# Design review: a minibinder against an archaeal Nmd3 N-terminal domain-containing protein

A phenylalanine flanked by an aspartate and a lysine is the only aromatic residue at this site on the target, an archaeal Nmd3 N-terminal domain-containing protein. The site spans a helix, neighbouring strands and their loops, and is rich in isoleucine.

Target sequence: MKVKNSNKHPEYFEAILQLRPASPKLIDFIASEIERRPDVKISKIVDFKTGIDIYLTNQRFARSTLAPMIKRKFDGKLTITKALYGRHRQTNKLIYRATILFRLDEESADEDGDNEKQDE

Starting binder, 92 residues: NPSLANLEADRRLVARYRSPVADLGREVAEIRRRPPGEVDIEGADRVAADIRRIRRQLRESAARLNSRALIYFGFFKQQLLAYEDLIERAKQ

A model of the two together, with the target as the first chain:
Amino acid sequence: MKVKNSNKHPEYFEAILQLRPASPKLIDFIASEIERRPDVKISKIVDFKTGIDIYLTNQRFARSTLAPMIKRKFDGKLTITKALYGRHRQTNKLIYRATILFRLDEESADEDGDNEKQDE
Amino acid sequence: NPSLANLEADRRLVARYRSPVADLGREVAEIRRRPPGEVDIEGADRVAADIRRIRRQLRESAARLNSRALIYFGFFKQQLLAYEDLIERAKQ
């Protein structure tokens, strides 16, 4: 009995979607869009005090579909970077991962916590 | 319809933890309302223990979750992590 039932491979991923912060509305949207794509899996989620990282198995969906939809629907800054992850053991090809950082603007983050007067 | 059944199971699973997480948030807010030096340390430690217990339950349950529930569980764990940090600050 393998853990892979929640994800096809616990370690496999092609993209990391980083939310800073995570907000209820942003989470609802992302959950809904991923649910509509049964071919897209989540390999893991890492939680931080400041947000979450969602590890996705499909880079094209994350970078070309989901990220633009988030940018259109929510006010924030989208940053996409590409990094060499390693070498595929069977094909010997270089493997790249995309990192997609979405930083919600102060207004959207304020919906999540009204008491966000900043100490700079 | 398998999509409807999955949605219903997902909603029930998320709902199981939504109320406890929200309750812990309210308890943390109450602790933070206390003046410095007036924090009930035993009460704060009990809340912190509850936070750790629910974080463990969320982690252990993740092995069976579909994608939607995984995202909500991740969000709940992030909230609980932030709550734990706030308690530690309040105890100073």

The binder meets the target mainly through helix 3, and each step is a variant of the current lead, the best design up to that point. Every structure and effect reported here comes from a computed model of the interface, not from measurement.

Step 1. The mutation p.Ile71Asp replaces a helix 3 isoleucine that nestles among target Ile27, Ile30, Ala31, Ile42 and Ile45. Given this mutation, the binder is predicted to bind far worse than the starting design. The variant has no reliable pose, probably because a carboxylate is costly to strip of water and finds no partner in this hydrophobic patch.

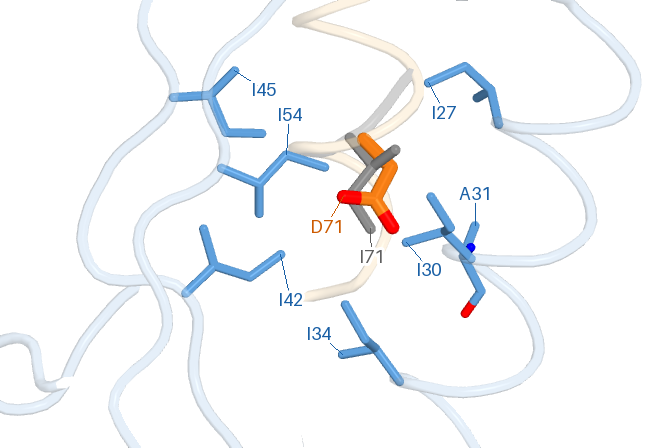
Binder p.Ile71Asp laid onto the earlier pose, with the old side chain in gray, the new one in orange, and target Ile27, Ile30, Ala31, Ile34, Ile42, Ile45 and Ile54 in blue. Dashes in these pictures mark polar contacts in a single prediction; the text counts only contacts that most of the models share.

Step 2. Further along helix 3, p.Asp85Gln changes an aspartate that lies against target Lys49 and forms a salt bridge with it. Following this mutation, the complex shows impaired predicted binding. The binder can no longer be placed with confidence. Glutamine is polar but neutral, so the lost charge pairing is the likely cause.

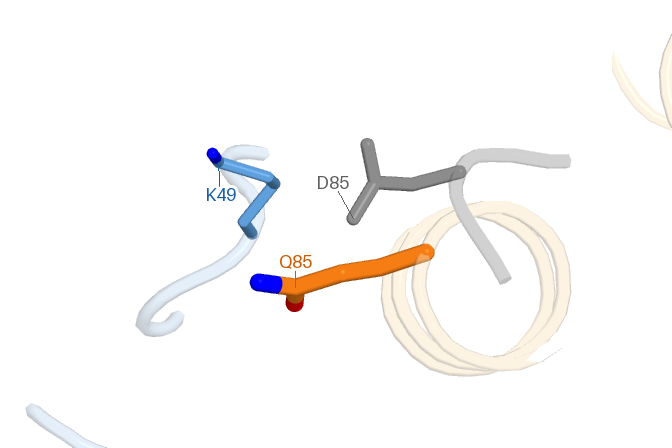
Binder p.Asp85Gln, shown with target Lys49.

Step 3. The mutation p.Leu70Gln alters a helix 3 leucine that only grazes target Ile42 and Ile45. The predicted binding verdict is strongly favorable, and this variant becomes the current lead. Gln70 touches the same residues just as lightly, while binder Arg68 gains a hydrogen bond to target Ser32. A polar side chain may suit this rim position better, but the contacts do not explain so large a gain.

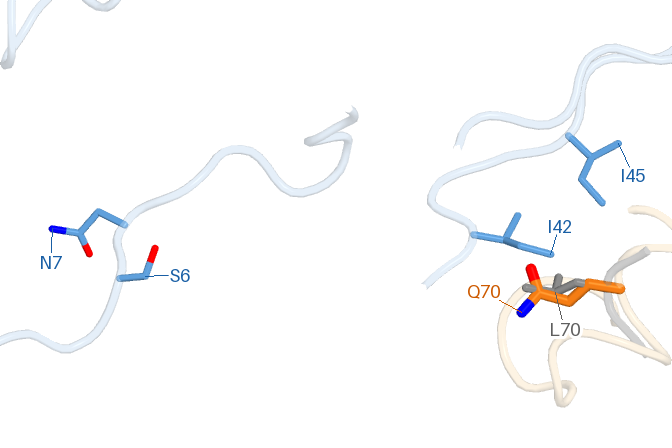
Binder p.Leu70Gln, shown with target Ser6, Asn7, Ile42 and Ile45.

Step 4. The helix 3 mutations p.Gly74Val and p.Phe75Ser come together. Gly74 has little contact with target Ile45, Asp47 and Ile52, while Phe75 covers target Ala22, Ser23, Pro24 and Ile27. The binder bearing both is expected to engage the target far less tightly than the current lead does. Val74 presses on Ile45 and Ile52, Ser75 keeps only Ile27, and the pose shifts, costing binder Arg68 its salt bridge to target Glu35. Loss of the aromatic ring, crowding by valine, or both could be responsible.

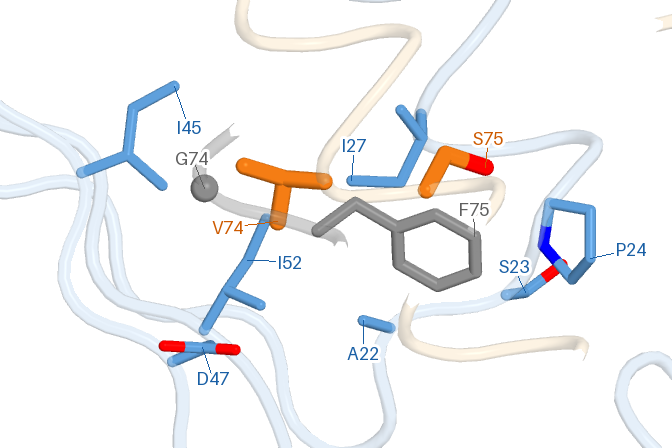
Binder p.Gly74Val and p.Phe75Ser, shown with target Ala22, Ser23, Pro24, Ile27, Ile45, Asp47 and Ile52.

Step 5. The mutation p.Lys77Glu reverses the charge of a helix 3 residue resting on target Asp47. With this mutation, the binder is predicted to bind much worse. No dependable pose emerges, and repulsion between the new glutamate and Asp47 is a plausible reason.

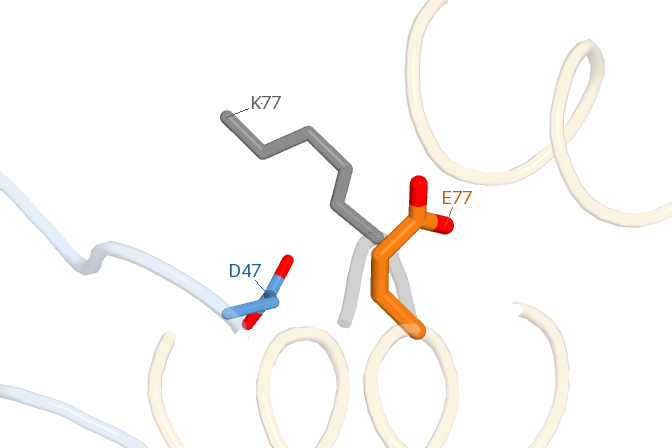
Binder p.Lys77Glu, shown with target Asp47.

Step 6. The mutation p.Leu81Glu replaces the helix 3 leucine that lies across target Phe48 and Lys49. After this change, the modelled complex shows severely impaired binding. Its geometry is uncertain. Although glutamate could in principle pair with Lys49, this spot seems to need nonpolar contact, and the nearby target Asp47 may also disfavor an acid.

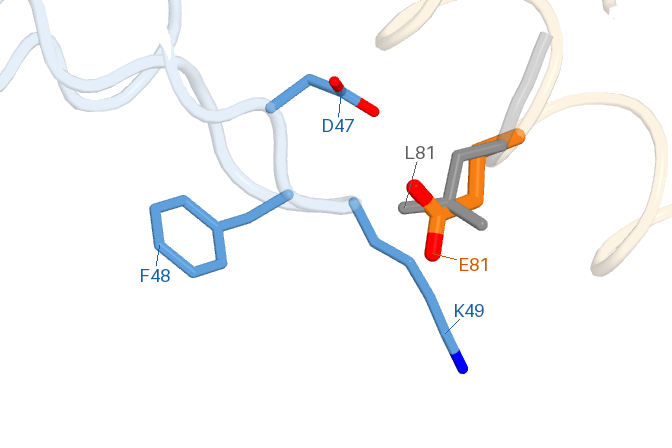
Binder p.Leu81Glu, shown with target Asp47, Phe48 and Lys49.

Step 7. The mutation p.Leu81Ala shortens the same leucine, which sits on target Phe48 and Lys49. The computed binding verdict is strongly unfavorable. Ala81 loses Phe48 and scarcely reaches Lys49, while binder Arg89 comes close to that lysine's like charge. Together with step 6, this suggests that position 81 needs a side chain that is both nonpolar and long enough to reach the target.

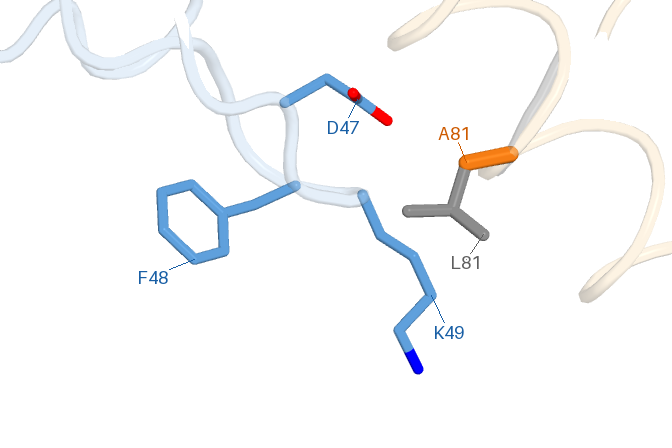
Binder p.Leu81Ala, shown with target Asp47, Phe48 and Lys49.

Step 8. The mutation p.Ile71Trp enlarges a residue that, in the current lead, contacts target Ile27, Ile30, Ala31, Ile42, Ile45 and Ile54. The binder carrying it is predicted to hold the target far less tightly than the current lead does. No trustworthy pose is found. The rigid indole is probably too large for the patch, so, with step 1 in view, shape appears to matter here alongside hydrophobicity.

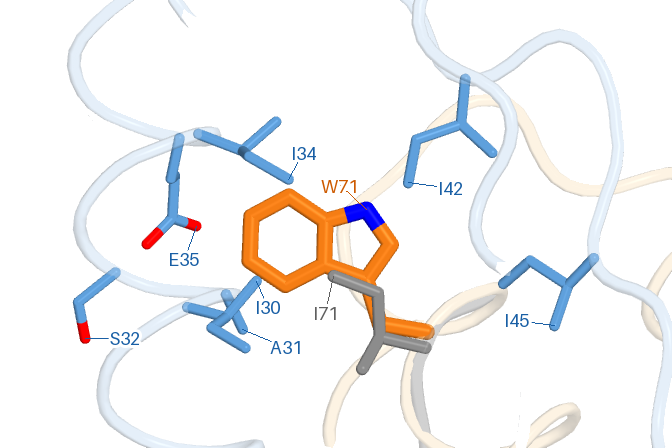
Binder p.Ile71Trp laid onto the earlier pose, with target Ile30, Ala31, Ser32, Ile34, Glu35, Ile42 and Ile45.

Step 9. The mutation p.Gln78Ile replaces a helix 3 glutamine that hydrogen-bonds to the backbone of target Lys49 and leans on target Gly51 and Ile52. Given isoleucine here, the binder is expected to bind far worse. Its placement becomes unreliable, likely because a branched hydrocarbon cannot satisfy the loop's backbone polar groups as an amide can.

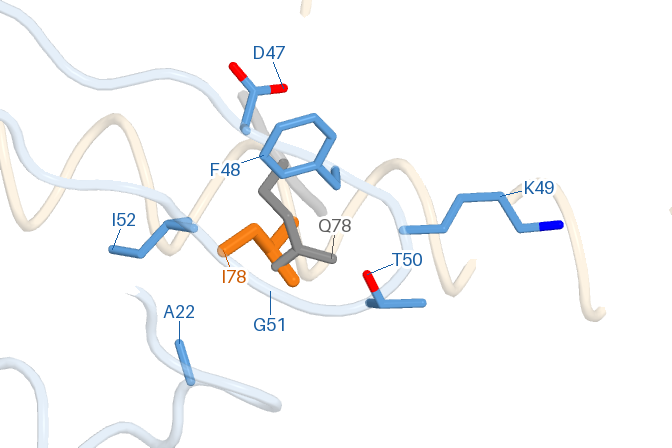
Binder p.Gln78Ile, shown with target Ala22 and Asp47 through Ile52.

Step 10. The mutation p.Lys77Arg exchanges the lysine lying against target Asp47 for another basic residue. Following it, the complex shows improved predicted binding, and Arg77 joins Gln70 in the current lead. The arginine stays against Asp47, forms a salt bridge with it, and hydrogen-bonds to the backbone of target Ile45. Binder Gln78 also trades its bond to the Lys49 backbone for bonds to the backbones of target Ala22 and Gly51. The guanidinium group's reach and extra donors plausibly explain the gain.

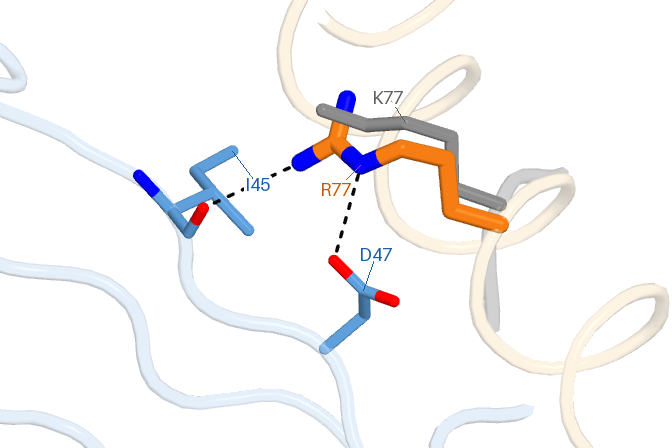
Binder p.Lys77Arg, shown with target Ile45 and Asp47.

Step 11. This step pairs p.Gln70Ile with p.Tyr72Asn in helix 3. Gln70 brushes target Ile42 and Ile45, while Tyr72 rests on target Ile27 and hydrogen-bonds to target Asp28. For the pair, the predicted binding verdict is strongly unfavorable. Ile70 now sits firmly on Ile42 and Ile45, whereas Asn72 hardly meets Ile27 and lacks the Asp28 bond. A penalty for a hydrophobic residue at position 70 would agree with step 3, but neither mutation is isolated.

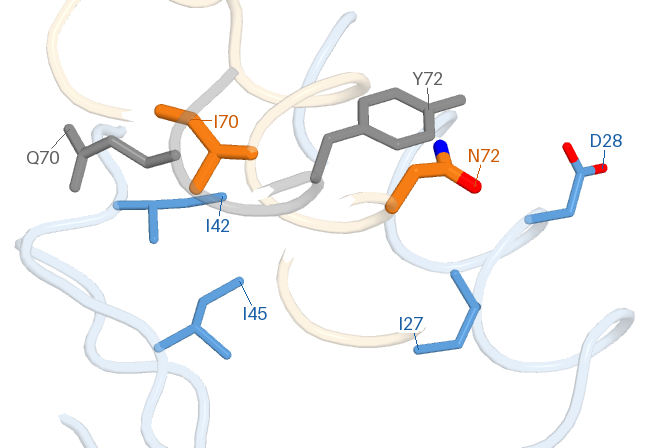
Binder p.Gln70Ile and p.Tyr72Asn, shown with target Ile27, Asp28, Ile42 and Ile45.

Step 12. The mutation p.Arg68Glu reverses a charge early in helix 3. Arg68 forms salt bridges with target Asp28 and Glu35, lies along Ala31 and Glu35, and hydrogen-bonds to Ser32. The binder bearing glutamate is modelled as engaging the target less tightly than the current lead does. Glu68 retains only contact with Glu35, and binder Gln78 loses its backbone bonds to the target. The acidic face of the target helix probably prefers a positive partner.

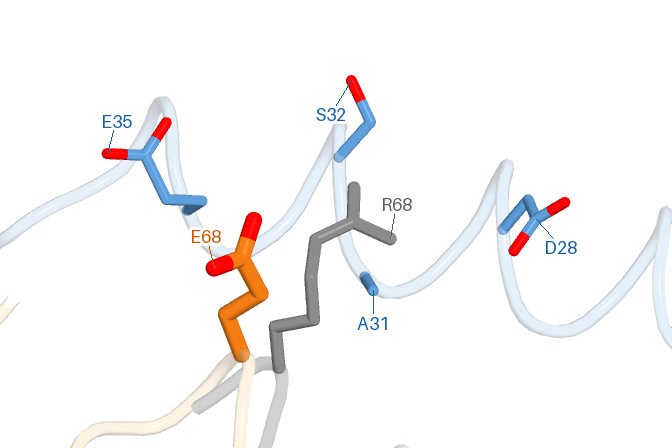
Binder p.Arg68Glu, shown with target Asp28, Ala31, Ser32 and Glu35.

Step 13. This step combines p.Tyr72Ile and p.Arg77Gly. Tyr72 contacts target Ile27 and bonds to Asp28, while Arg77 pairs with target Asp47 and bonds to the Ile45 backbone. Given both mutations, the binder is predicted to bind better, and both pass into the current lead. Ile72 only skims Ile27, Gly77 makes minimal contact with Asp47, and binder Gln78 gains contact with target Thr50. The contacts do not explain the improvement, and neither mutation can take the credit alone.

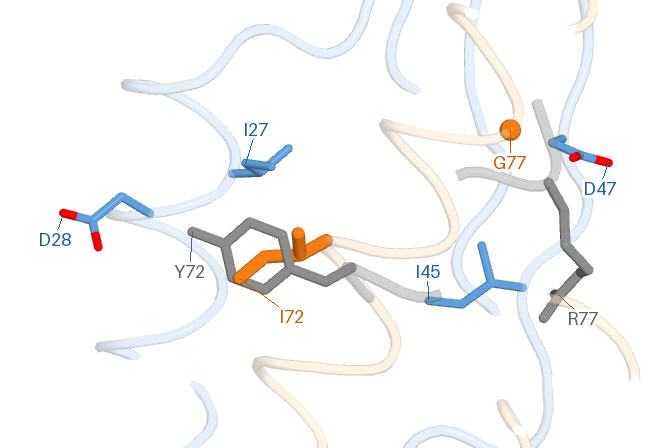
Binder p.Tyr72Ile and p.Arg77Gly, shown with target Ile27, Asp28, Ile45 and Asp47.

Step 14. The mutation p.Gln79Lys changes a helix 3 residue with no consistent target contact. Afterward, the complex shows essentially unchanged predicted binding, and the current lead stands. Lys79 finds no lasting partner either, which probably accounts for the result. Binder Gln78 loses its bond to the backbone of target Gly51 at no evident cost.

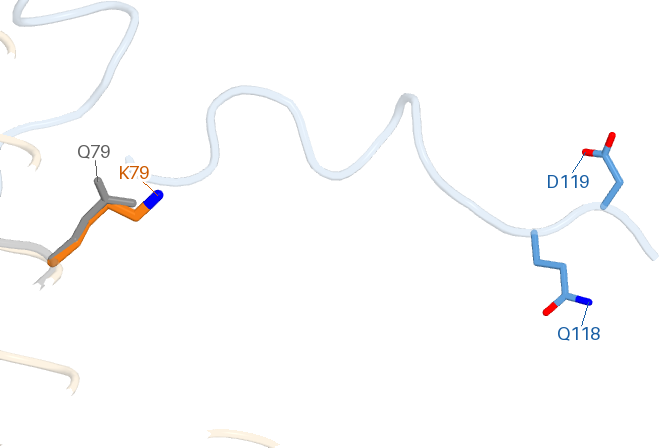
Binder p.Gln79Lys, shown with target Gln118 and Asp119.

Step 15. The mutations p.Arg26Leu and p.Arg32Asn replace arginines in binder helix 1 that have no stable contact with the target. The computed binding verdict is neutral, and neither is carried forward. The new residues also lack regular partners, suggesting that these positions contribute little to the interface.

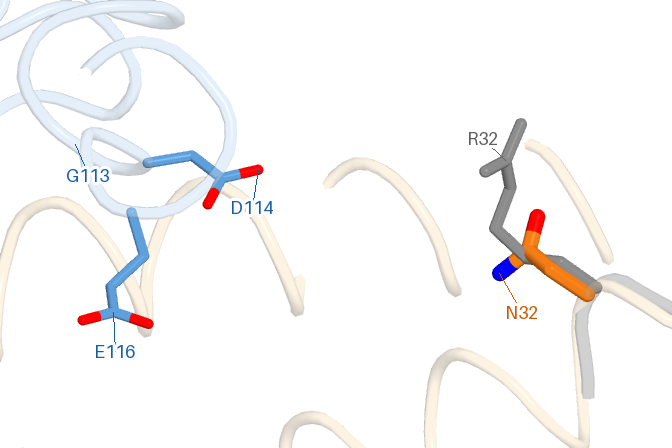
Binder p.Arg32Asn, shown with target Gly113, Asp114 and Glu116.

Step 16. This step joins p.Tyr17Leu in helix 1 with p.Gly77Ser in helix 3. Tyr17 has no persistent target contact, and Gly77 just reaches target Asp47. The binder bearing both is predicted to engage the target less tightly than the current lead does. Leu17 remains unengaged, while Ser77 hydrogen-bonds to Asp47 and to the backbone of target Met1. The pose shifts, and binder Arg68 loses its polar links to target Asp28, Ser32 and Glu35. Those losses may outweigh the new bonds, though the effect cannot be assigned to either mutation.

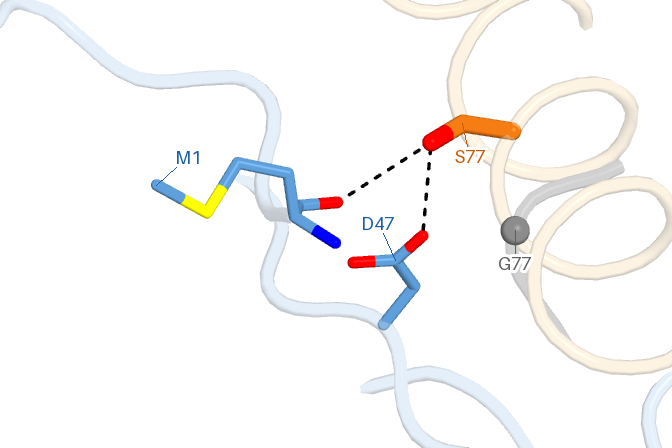
Binder p.Gly77Ser, shown with target Met1 and Asp47.

The best design overall is the step 13 variant, which differs from the start by p.Leu70Gln, p.Tyr72Ile and p.Lys77Gly. Its predicted binding is far better than that of the start, and its interface is modelled with confidence.

Final binder: NPSLANLEADRRLVARYRSPVADLGREVAEIRRRPPGEVDIEGADRVAADIRRIRRQLRESAARLNSRAQIIFGFFGQQLLAYEDLIERAKQ

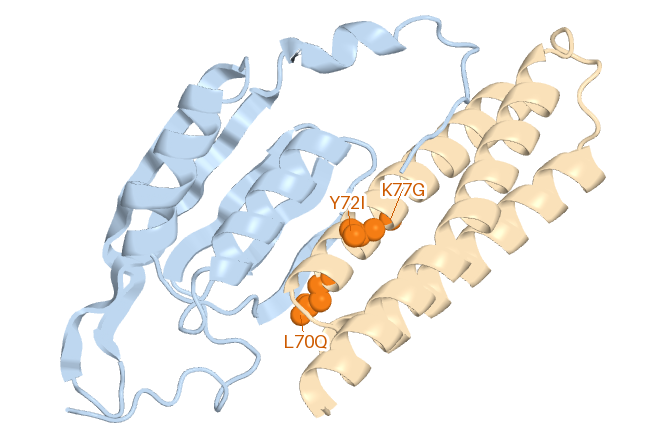
The final complex, with the target in pale blue, the binder in pale orange, and the side chains that differ from the start as orange spheres.

The predictions favor a helix with a well-fitted nonpolar face. Binder Ile71 occupies the target's isoleucine-rich patch, Phe75 covers target Ala22 to Pro24 and Ile27, and Leu81 spans target Asp47 to Lys49. Acids at positions 71 or 81, tryptophan at 71 and alanine at 81 are strongly disfavored, as is valine at 74 combined with serine at 75.

Around that face, the predictions favor matched polar groups on the binder: arginine at 68 for target Asp28 and Glu35, glutamine at 78 for the target's loop backbone, and aspartate at 85 for target Lys49. Binder Arg55 pairs with target Asp47 and binder Ser67 contacts target Ile42, though neither is varied here.

At the rim, the predictions prefer glutamine to leucine at binder position 70. Position 77 can be arginine, or glycine when paired with Ile72, so a positive charge there appears optional. The remaining choices to avoid, on these predictions, are an acid at 68 or 77, a hydrophobic side chain at 78, and loss of the negative charge at 85.